Q: What surface of the target does the binder cover? The target is a phosphohydrolase from Actinomycetes, possibly just one domain of it, and the binder is a 70-residue minibinder.

Target: MSADAPEFAREKHKGQEDKLKRDYFDAHLTPIAEAAAVFGPDAEAAGWLHDVIEDTRKASVPVTPESLLESGFAPLVVTAVESVSKQAGEPYNDLITRSCADPLGRLVKLVDNAWNITCNPSLARNEPDEAARLLRDKYFPARERLLASVGLSQDSPEMRAVQAVLDRHLARLEGAPISGTHLDL

Starting binder: MSKKQKEVKKKIKNLSKIEDAIEALKALIDIYDKSKNDPEEQKILEKYLDFIISEIRKLFKEQEKKKKKK

Computed backbone of the complex, before any changes:
């Protein structure tokens, strides 16, 4: 209660948008954090916070691992957030290596990757070349490494549960009606 | 050709609307997500990806031309 990850992240990302011009907290953090909850409350907390270090680096009051600890977040969660936060000039593959080495960070990054893939067809509607580039060069290679690091496949019960959460959020965000004799499975 | 590859091929035959091309992309992603580690299948999926993206690009341009004329 004294360390409220969703509220902390909401404040730090206030006014920020995702690639599809949607509210960052509602359209990026919420789906990822709620899907990460499949792996437990520490993964959920790290999911809420996973971009706060990277996205505030140039803010007037940057979020740092130290400031997260001072805010009362558990050291395990703070280490995970750091492991998924890209450092200046860091090649993407080195970031994935660091994420895979952290037992909590790799779960969060796997869910973040799954959300980016889930949203990719929506991006392709208006930016097909960028969507294809992201899938081919970034998201598919990273998913392969992340799944291997956790000993799962996309068909694992855990990943199916993650994807079900993500699919519900995609439907919510795109305003799709609940229809068709309904797939409210 | 796998059953799932045939499903994607069927979807790409009728890409007259952007919505159809988006559904074909979703189907391709689903097959790729099954973690199939077959280099020959991956080459086929890459060709389908290239084709679907090319069709989305064409359909997007057609939509932009229609908006401009209105």
């Amino acid at each position: 209660m004294s360390a409220d990850a969703p509220e902390f992240a909401r404040e730090k990302h206030k006014g920020q948008e995702d690639k599809l011009k949607r509210d960052y907290f509602d359209a990026h953090l919420t789906p990822i954090a709620e899907a990460a909850a499949v792996f437990g409350p520490d993964a959920e907390a790290a999911g809420w916070l996973h971009d706060v270090i990277e996205d505030t680096r140039k803010a007037s009051v940057p979020v740092t691992p130290e400031s997260l600890l001072e805010s009362g977040f558990a050291p395990l969660v703070v280490t995970a957030v750091e492991s998924v936060s890209k450092q200046a000039g860091e090649p993407y593959n080195d970031l994935i290596t660091r994420s895979c080495a952290d037992p909590l960070g790799r779960l969060v990054k796997l869910v973040d990757n799954a959300w980016n893939i889930t949203c990719n067809p929506s991006l392709a509607r208006n930016e097909p070349d960028e969507a294809a580039r992201l899938l081919r060069d970034k998201y598919f290679p990273a998913r392969e490494r992340l799944l291997a690091s956790v000993g799962l496949s996309q068909d694992s019960p855990e990943m199916r549960a993650v994807q079900a959460v993500l699919d519900r959020h995609l439907a919510r965000l795109e305003g799709a009606p609940i229809s068709g004799t309904h797939l409210d499975l | 050709m796998s059953k799932k590859q045939k499903e994607v091929k069927k979807k790409i035959k009728n890409l007259s609307k952007i919505e159809d091309a988006i559904e074909a992309l979703k189907a391709l992603i689903d097959i790729y997500d099954k973690s199939k580690n077959d280099p020959e299948e991956q080459k086929i999926l890459e060709k389908y990806l290239d084709f679907i993206i090319s069709e989305i690009r064409k359909l997007f341009k057609e939509q932009e031309k229609k908006k401009k004329k209105k």

A: It covers a mostly helical patch. Binder helices 2 and 3 lie across the target's P121, A124, P128, A132, L135 and F140, and form salt bridges with its R125, D129, R136 and R143. All structures and binding effects here come from computer prediction, and none from laboratory measurement. Each trial mutates the reference, meaning the best design so far.

Q: What does I29T do, in binder helix 2?

A: It is expected to reduce affinity sharply. I29 rests against the target's P121 and L135, and with threonine the binder has no reliable placement. A smaller, polar side chain probably fills this hydrophobic spot poorly.

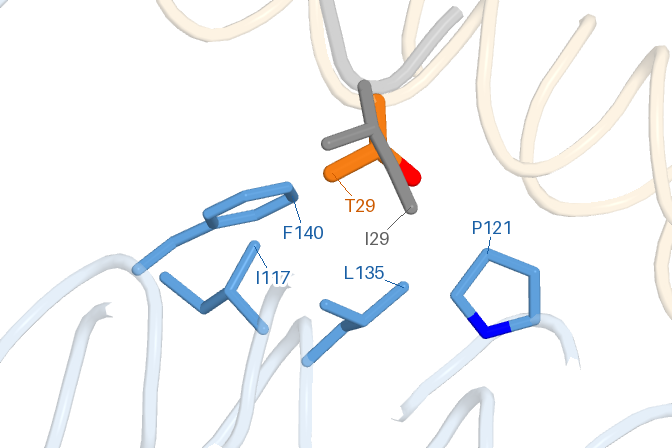
I29T overlaid on the reference pose near target I117, P121, L135 and F140, with the old side chain gray, the new one orange and target residues blue. Each close-up shows one of several predicted models, with close polar atoms joined by dashes; the text follows the consensus of the predictions, so the two can differ.

Q: And E19R, in the same helix?

A: The predicted effect is strongly negative. E19 forms a salt bridge with target R125, whereas the mutant finds no convincing binding mode. Reversing the charge presumably turns attraction into repulsion.

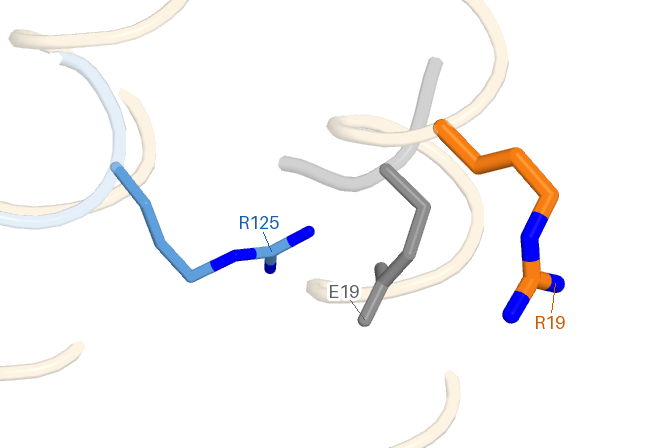
E19R overlaid on the reference pose beside target R125.

Q: What about its neighbor, with I18P?

A: This variant is predicted to bind more tightly and becomes the reference. I18 leans on target R125, while proline makes no lasting contact. Binder R57 gains packing against P128, and binder F60 leaves N126. Proline restricts the backbone and may adjust how the helix sits, but the contacts do not clearly explain the gain.

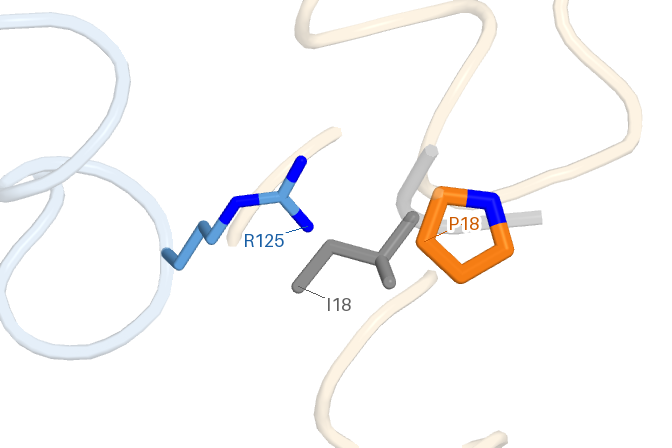
I18P beside target R125.

Q: How does D50E fare, in helix 3?

A: It is predicted to bind much more weakly. Glutamate keeps the aspartate's salt bridge to target R136, but binder E46 loses its own bridge to that arginine, and binder R57 comes off P128. The extra methylene may disturb the local fit even though the charge is preserved.

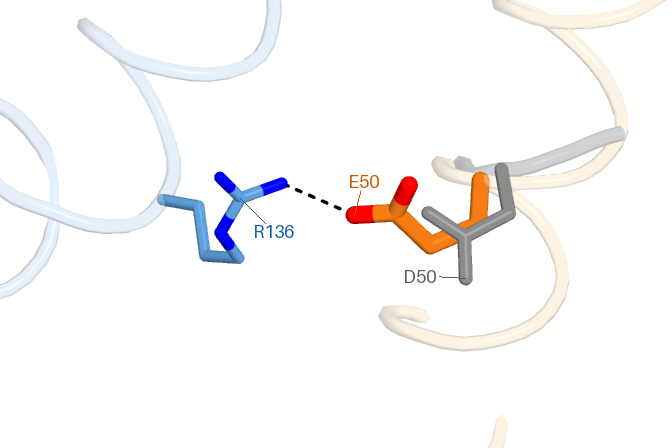
D50E beside target R136.

Q: What happens with E19D, K36E, E46P and L49F together?

A: The combination is expected to reduce affinity greatly. D19 still pairs with target R125, the loop residue E36 gains a hydrogen bond to S153, and F49 packs against L135, which the leucine only grazed. However, P46 gives up the salt bridge to R136, and proline may strain helix 3. No single mutation can be blamed, but new contacts evidently do not guarantee a better prediction.

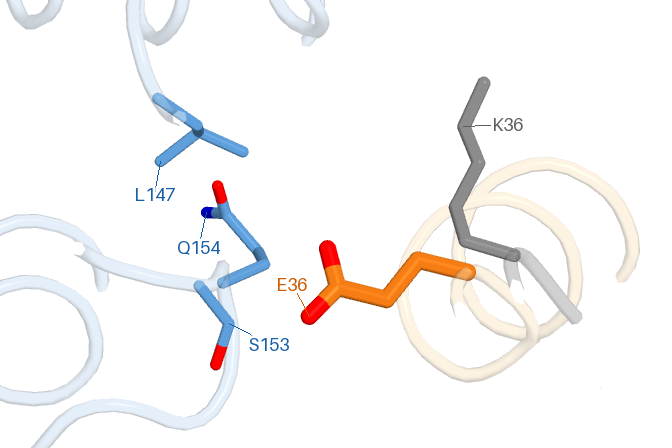
K36E near target L147, S153 and Q154, with the old binder overlaid on the new pose.

Q: Does Q63E, further along helix 3, matter?

A: Predicted affinity is essentially unchanged, so the reference stays. Neither side chain holds a contact with the target, which probably explains why the added charge makes little difference.

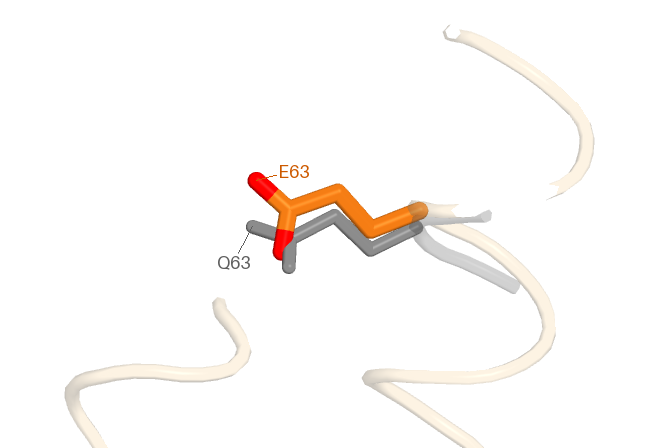
Q63E, with no target residue close enough to draw.

Q: What about Y32H, in helix 2?

A: The predicted effect is neutral, and the mutation is not kept. Histidine packs against target F140 as tyrosine does, although binder I29 loses the contact it has with F140 in the reference. A smaller aromatic ring seems adequate here.

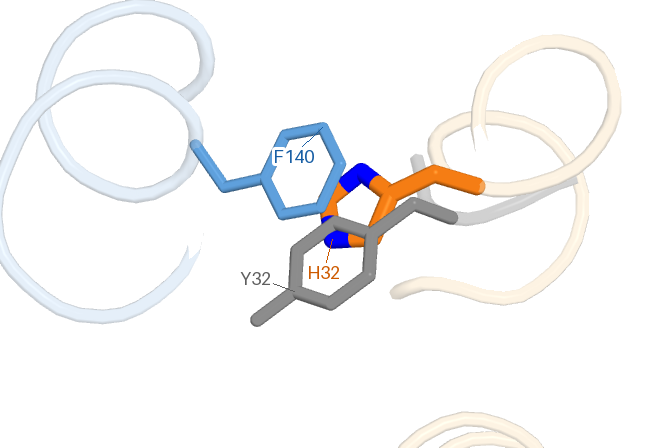
Y32H beside target F140.

Q: And the combination of I22V, E41Q, D50N and I56L?

A: It is predicted to bind far more weakly. V22 still touches target P121 and R125, and position 41 stays clear of the target. N50 reduces the R136 salt bridge to a hydrogen bond, and L56 keeps P128 but loses A124. The binder shifts, making some new contacts while E46 leaves R136 and both I53 and R57 leave P128. Weaker anchoring of helix 3 is plausible, though the mutations cannot be separated.

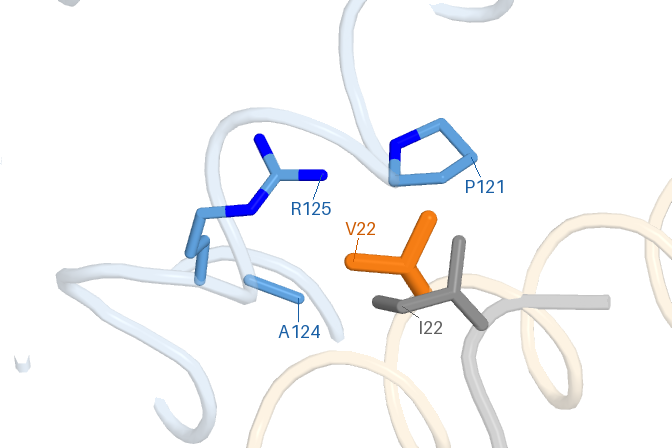
I22V near target P121, A124 and R125.

Q: What comes of I29F, E46Y, L49F and F60Q?

A: The predicted effect is large and negative. In the reference, I29 sits against target P121, L135 and F140, E46 pairs with R136, L49 brushes L135 and R136, and F60 lies on R125. The variant has no dependable pose. Three new rings may crowd the interface while a fourth is removed, but individual effects are unknown.

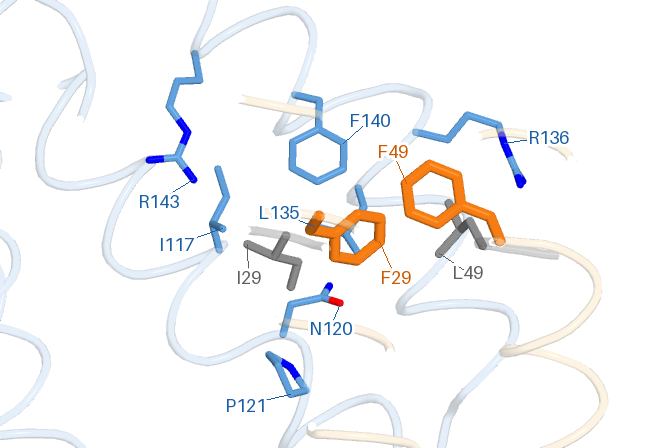
I29F and L49F overlaid on the reference pose near target P121, L135, R136 and F140.

Q: How about I22E, L25Q, E46R and D50A?

A: These are expected to reduce affinity severely. Two hydrophobic residues that cover target P121 turn polar, and both acids that pair with R136 disappear. The binder is modelled elsewhere, with Q25 hydrogen-bonded to target T79, R46 against L69 and E70, A50 against P65 and E66, and E22 unengaged. Together, the changes probably remove too much of what matches the original site.

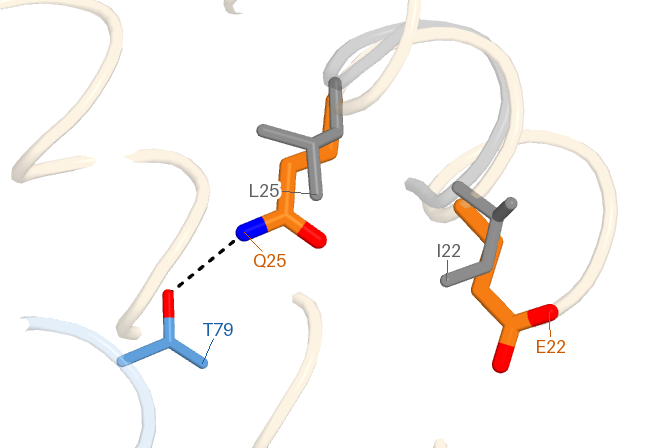
L25Q and I22E with target T79, the old binder overlaid on the new pose.

Q: What does D50R do alone?

A: The mutant is predicted to bind much more weakly. The salt bridge to target R136 is gone, and no trustworthy pose emerges. A long, positive side chain facing another arginine likely clashes in both charge and size.

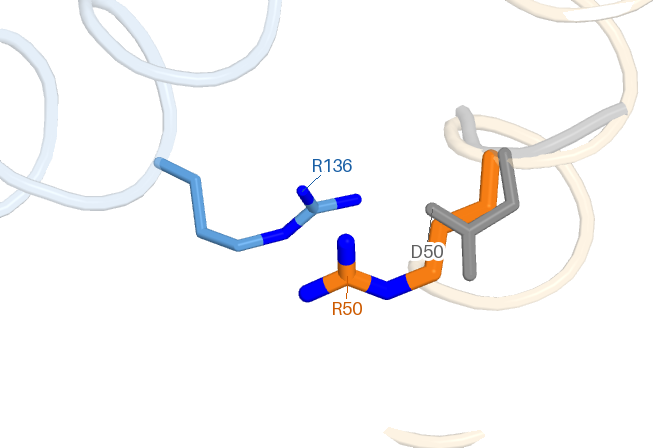
D50R overlaid on the reference pose beside target R136.

Q: And E19K, D33E, D50S and R57K together?

A: Their predicted effect is strongly negative. The original residues form salt bridges with target R125, R143, R136 and D129, respectively, and the variant cannot be placed with confidence. D33E and R57K preserve charge, so the reversal at 19 and the lost acid at 50 are likelier causes, though neither is isolated.

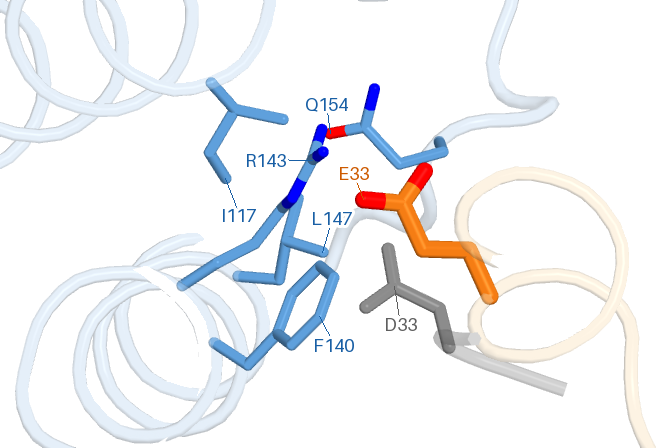
D33E overlaid on the reference pose near target F140, R143 and Q154.

Q: What about E46S, in helix 3?

A: It is expected to leave affinity about the same and is not carried forward. Serine replaces the salt bridge to target R136 with hydrogen bonds, one involving the backbone, and binder L49 gains contact with A132. This position apparently can do without a charge if it keeps a polar link.

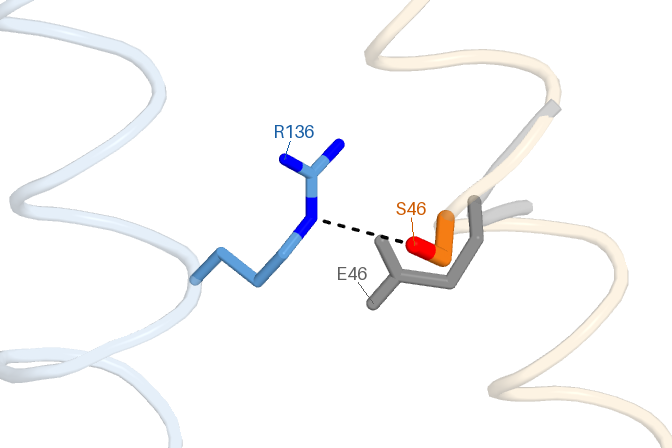
E46S beside target R136.

Q: How does I29L fare?

A: It is expected to reduce affinity substantially. Isoleucine nestles among target P121, L135 and F140, yet its isomer yields no reliable pose. Leucine is similarly hydrophobic but branches further from the backbone. Taken with the threonine result, this suggests that the site needs both nonpolar character and a particular shape.

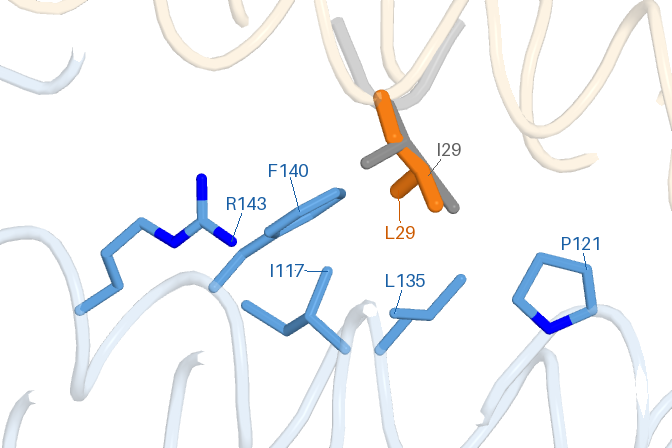
I29L near target I117, P121, L135, F140 and R143.

Q: And I22Y, in helix 2?

A: This variant is predicted to bind far more weakly. Tyrosine keeps target P121 and R125 and adds S122, but the binder shifts. Despite new packing by I29 and L49, its E46, I53 and I56 lose R136, P128 and A124, respectively, and its R57 approaches the like-charged target R133. The bulky ring probably pushes helix 3 out of position.

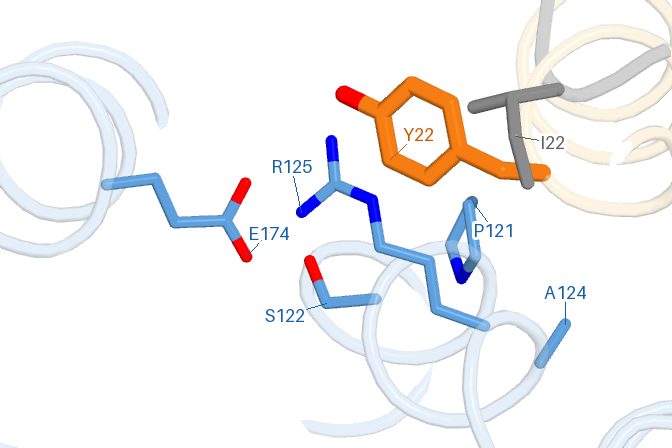
I22Y near target P121, S122, A124 and R125.

Q: What happens with D50Y?

A: The predicted effect is again strongly negative. A large, neutral ring replaces the acid paired with target R136, and the binding mode becomes uncertain. Since glutamate and arginine also fare badly, both the short reach and the negative charge of aspartate seem to matter.

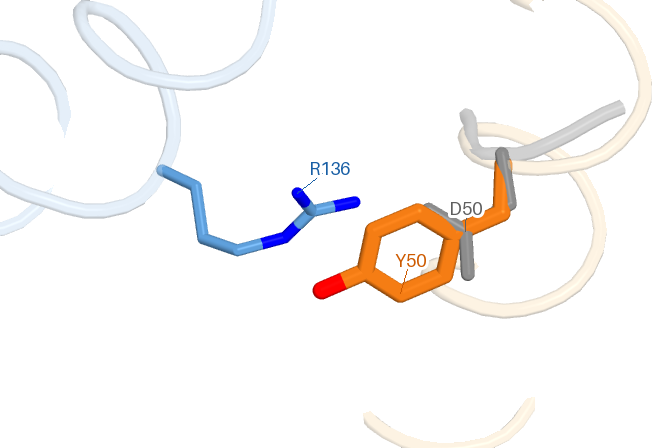
D50Y overlaid on the reference pose beside target R136.

Q: What about L28F, D30N, D33Q and E46D?

A: The set is expected to enhance affinity and becomes the reference. F28 reaches target F140, which leucine does not hold, and N30 just grazes Q154. Q33 gives up the salt bridge to R143 but packs against it and Q154. D46 keeps the R136 bridge and adds packing there, while binder I56 loses P128. Better coverage of F140 and a closer fit to R136 may both help, but no mutation can take the credit alone.

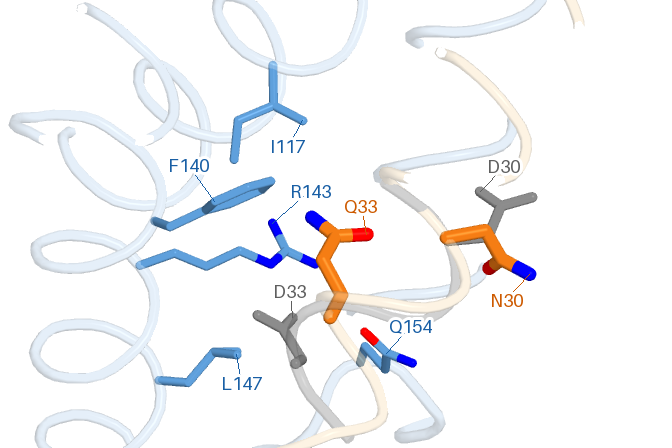
D33Q and D30N near target F140, R143, L147 and Q154.

Q: Which design comes out best overall?

A: That last variant, which carries I18P, L28F, D30N, D33Q and E46D. It is predicted to bind much more tightly than the starting binder, with a confidently modelled interface.

Final binder: MSKKQKEVKKKIKNLSKPEDAIEALKAFINIYQKSKNDPEEQKILDKYLDFIISEIRKLFKEQEKKKKKK

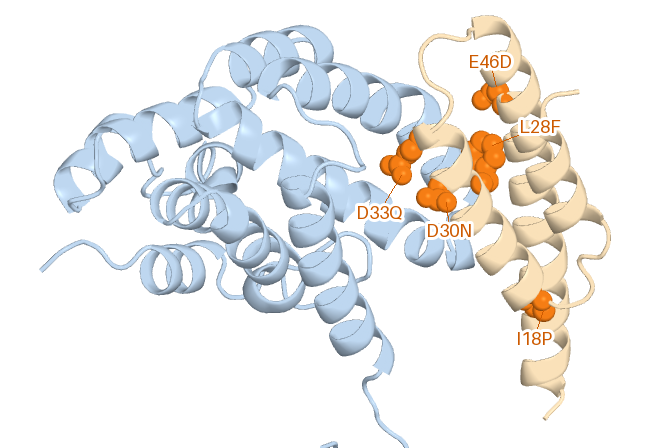
The final complex, with the target pale blue, the binder pale orange and side chains that differ from the start as orange spheres.

Q: So what does this target want from a binder?

A: The predictions favor a closely fitted hydrophobic center with acids facing the target's R125 and R136. On binder helix 2, I22, L25, K26 and I29 cover target P121, and isoleucine is the preferred choice at both 22 and 29. Aromatic residues at 28 and 32 meet F140, with histidine tolerated at 32. Proline is favored over isoleucine at 18, and neutral glutamine can serve at 33.

The favored acids are E19 for target R125 and specifically D50 for R136, supported by an acid or a small polar residue at 46. Along helix 3, the binder's I53 covers P128 and A132, I56 covers A124, R57 pairs with D129 and F60 rests on R125, though none of these is mutated alone.

The predictions argue against positive charge at 19 or 50, a bulky ring at 22 or 50, and even conservative swaps at 29 and 50.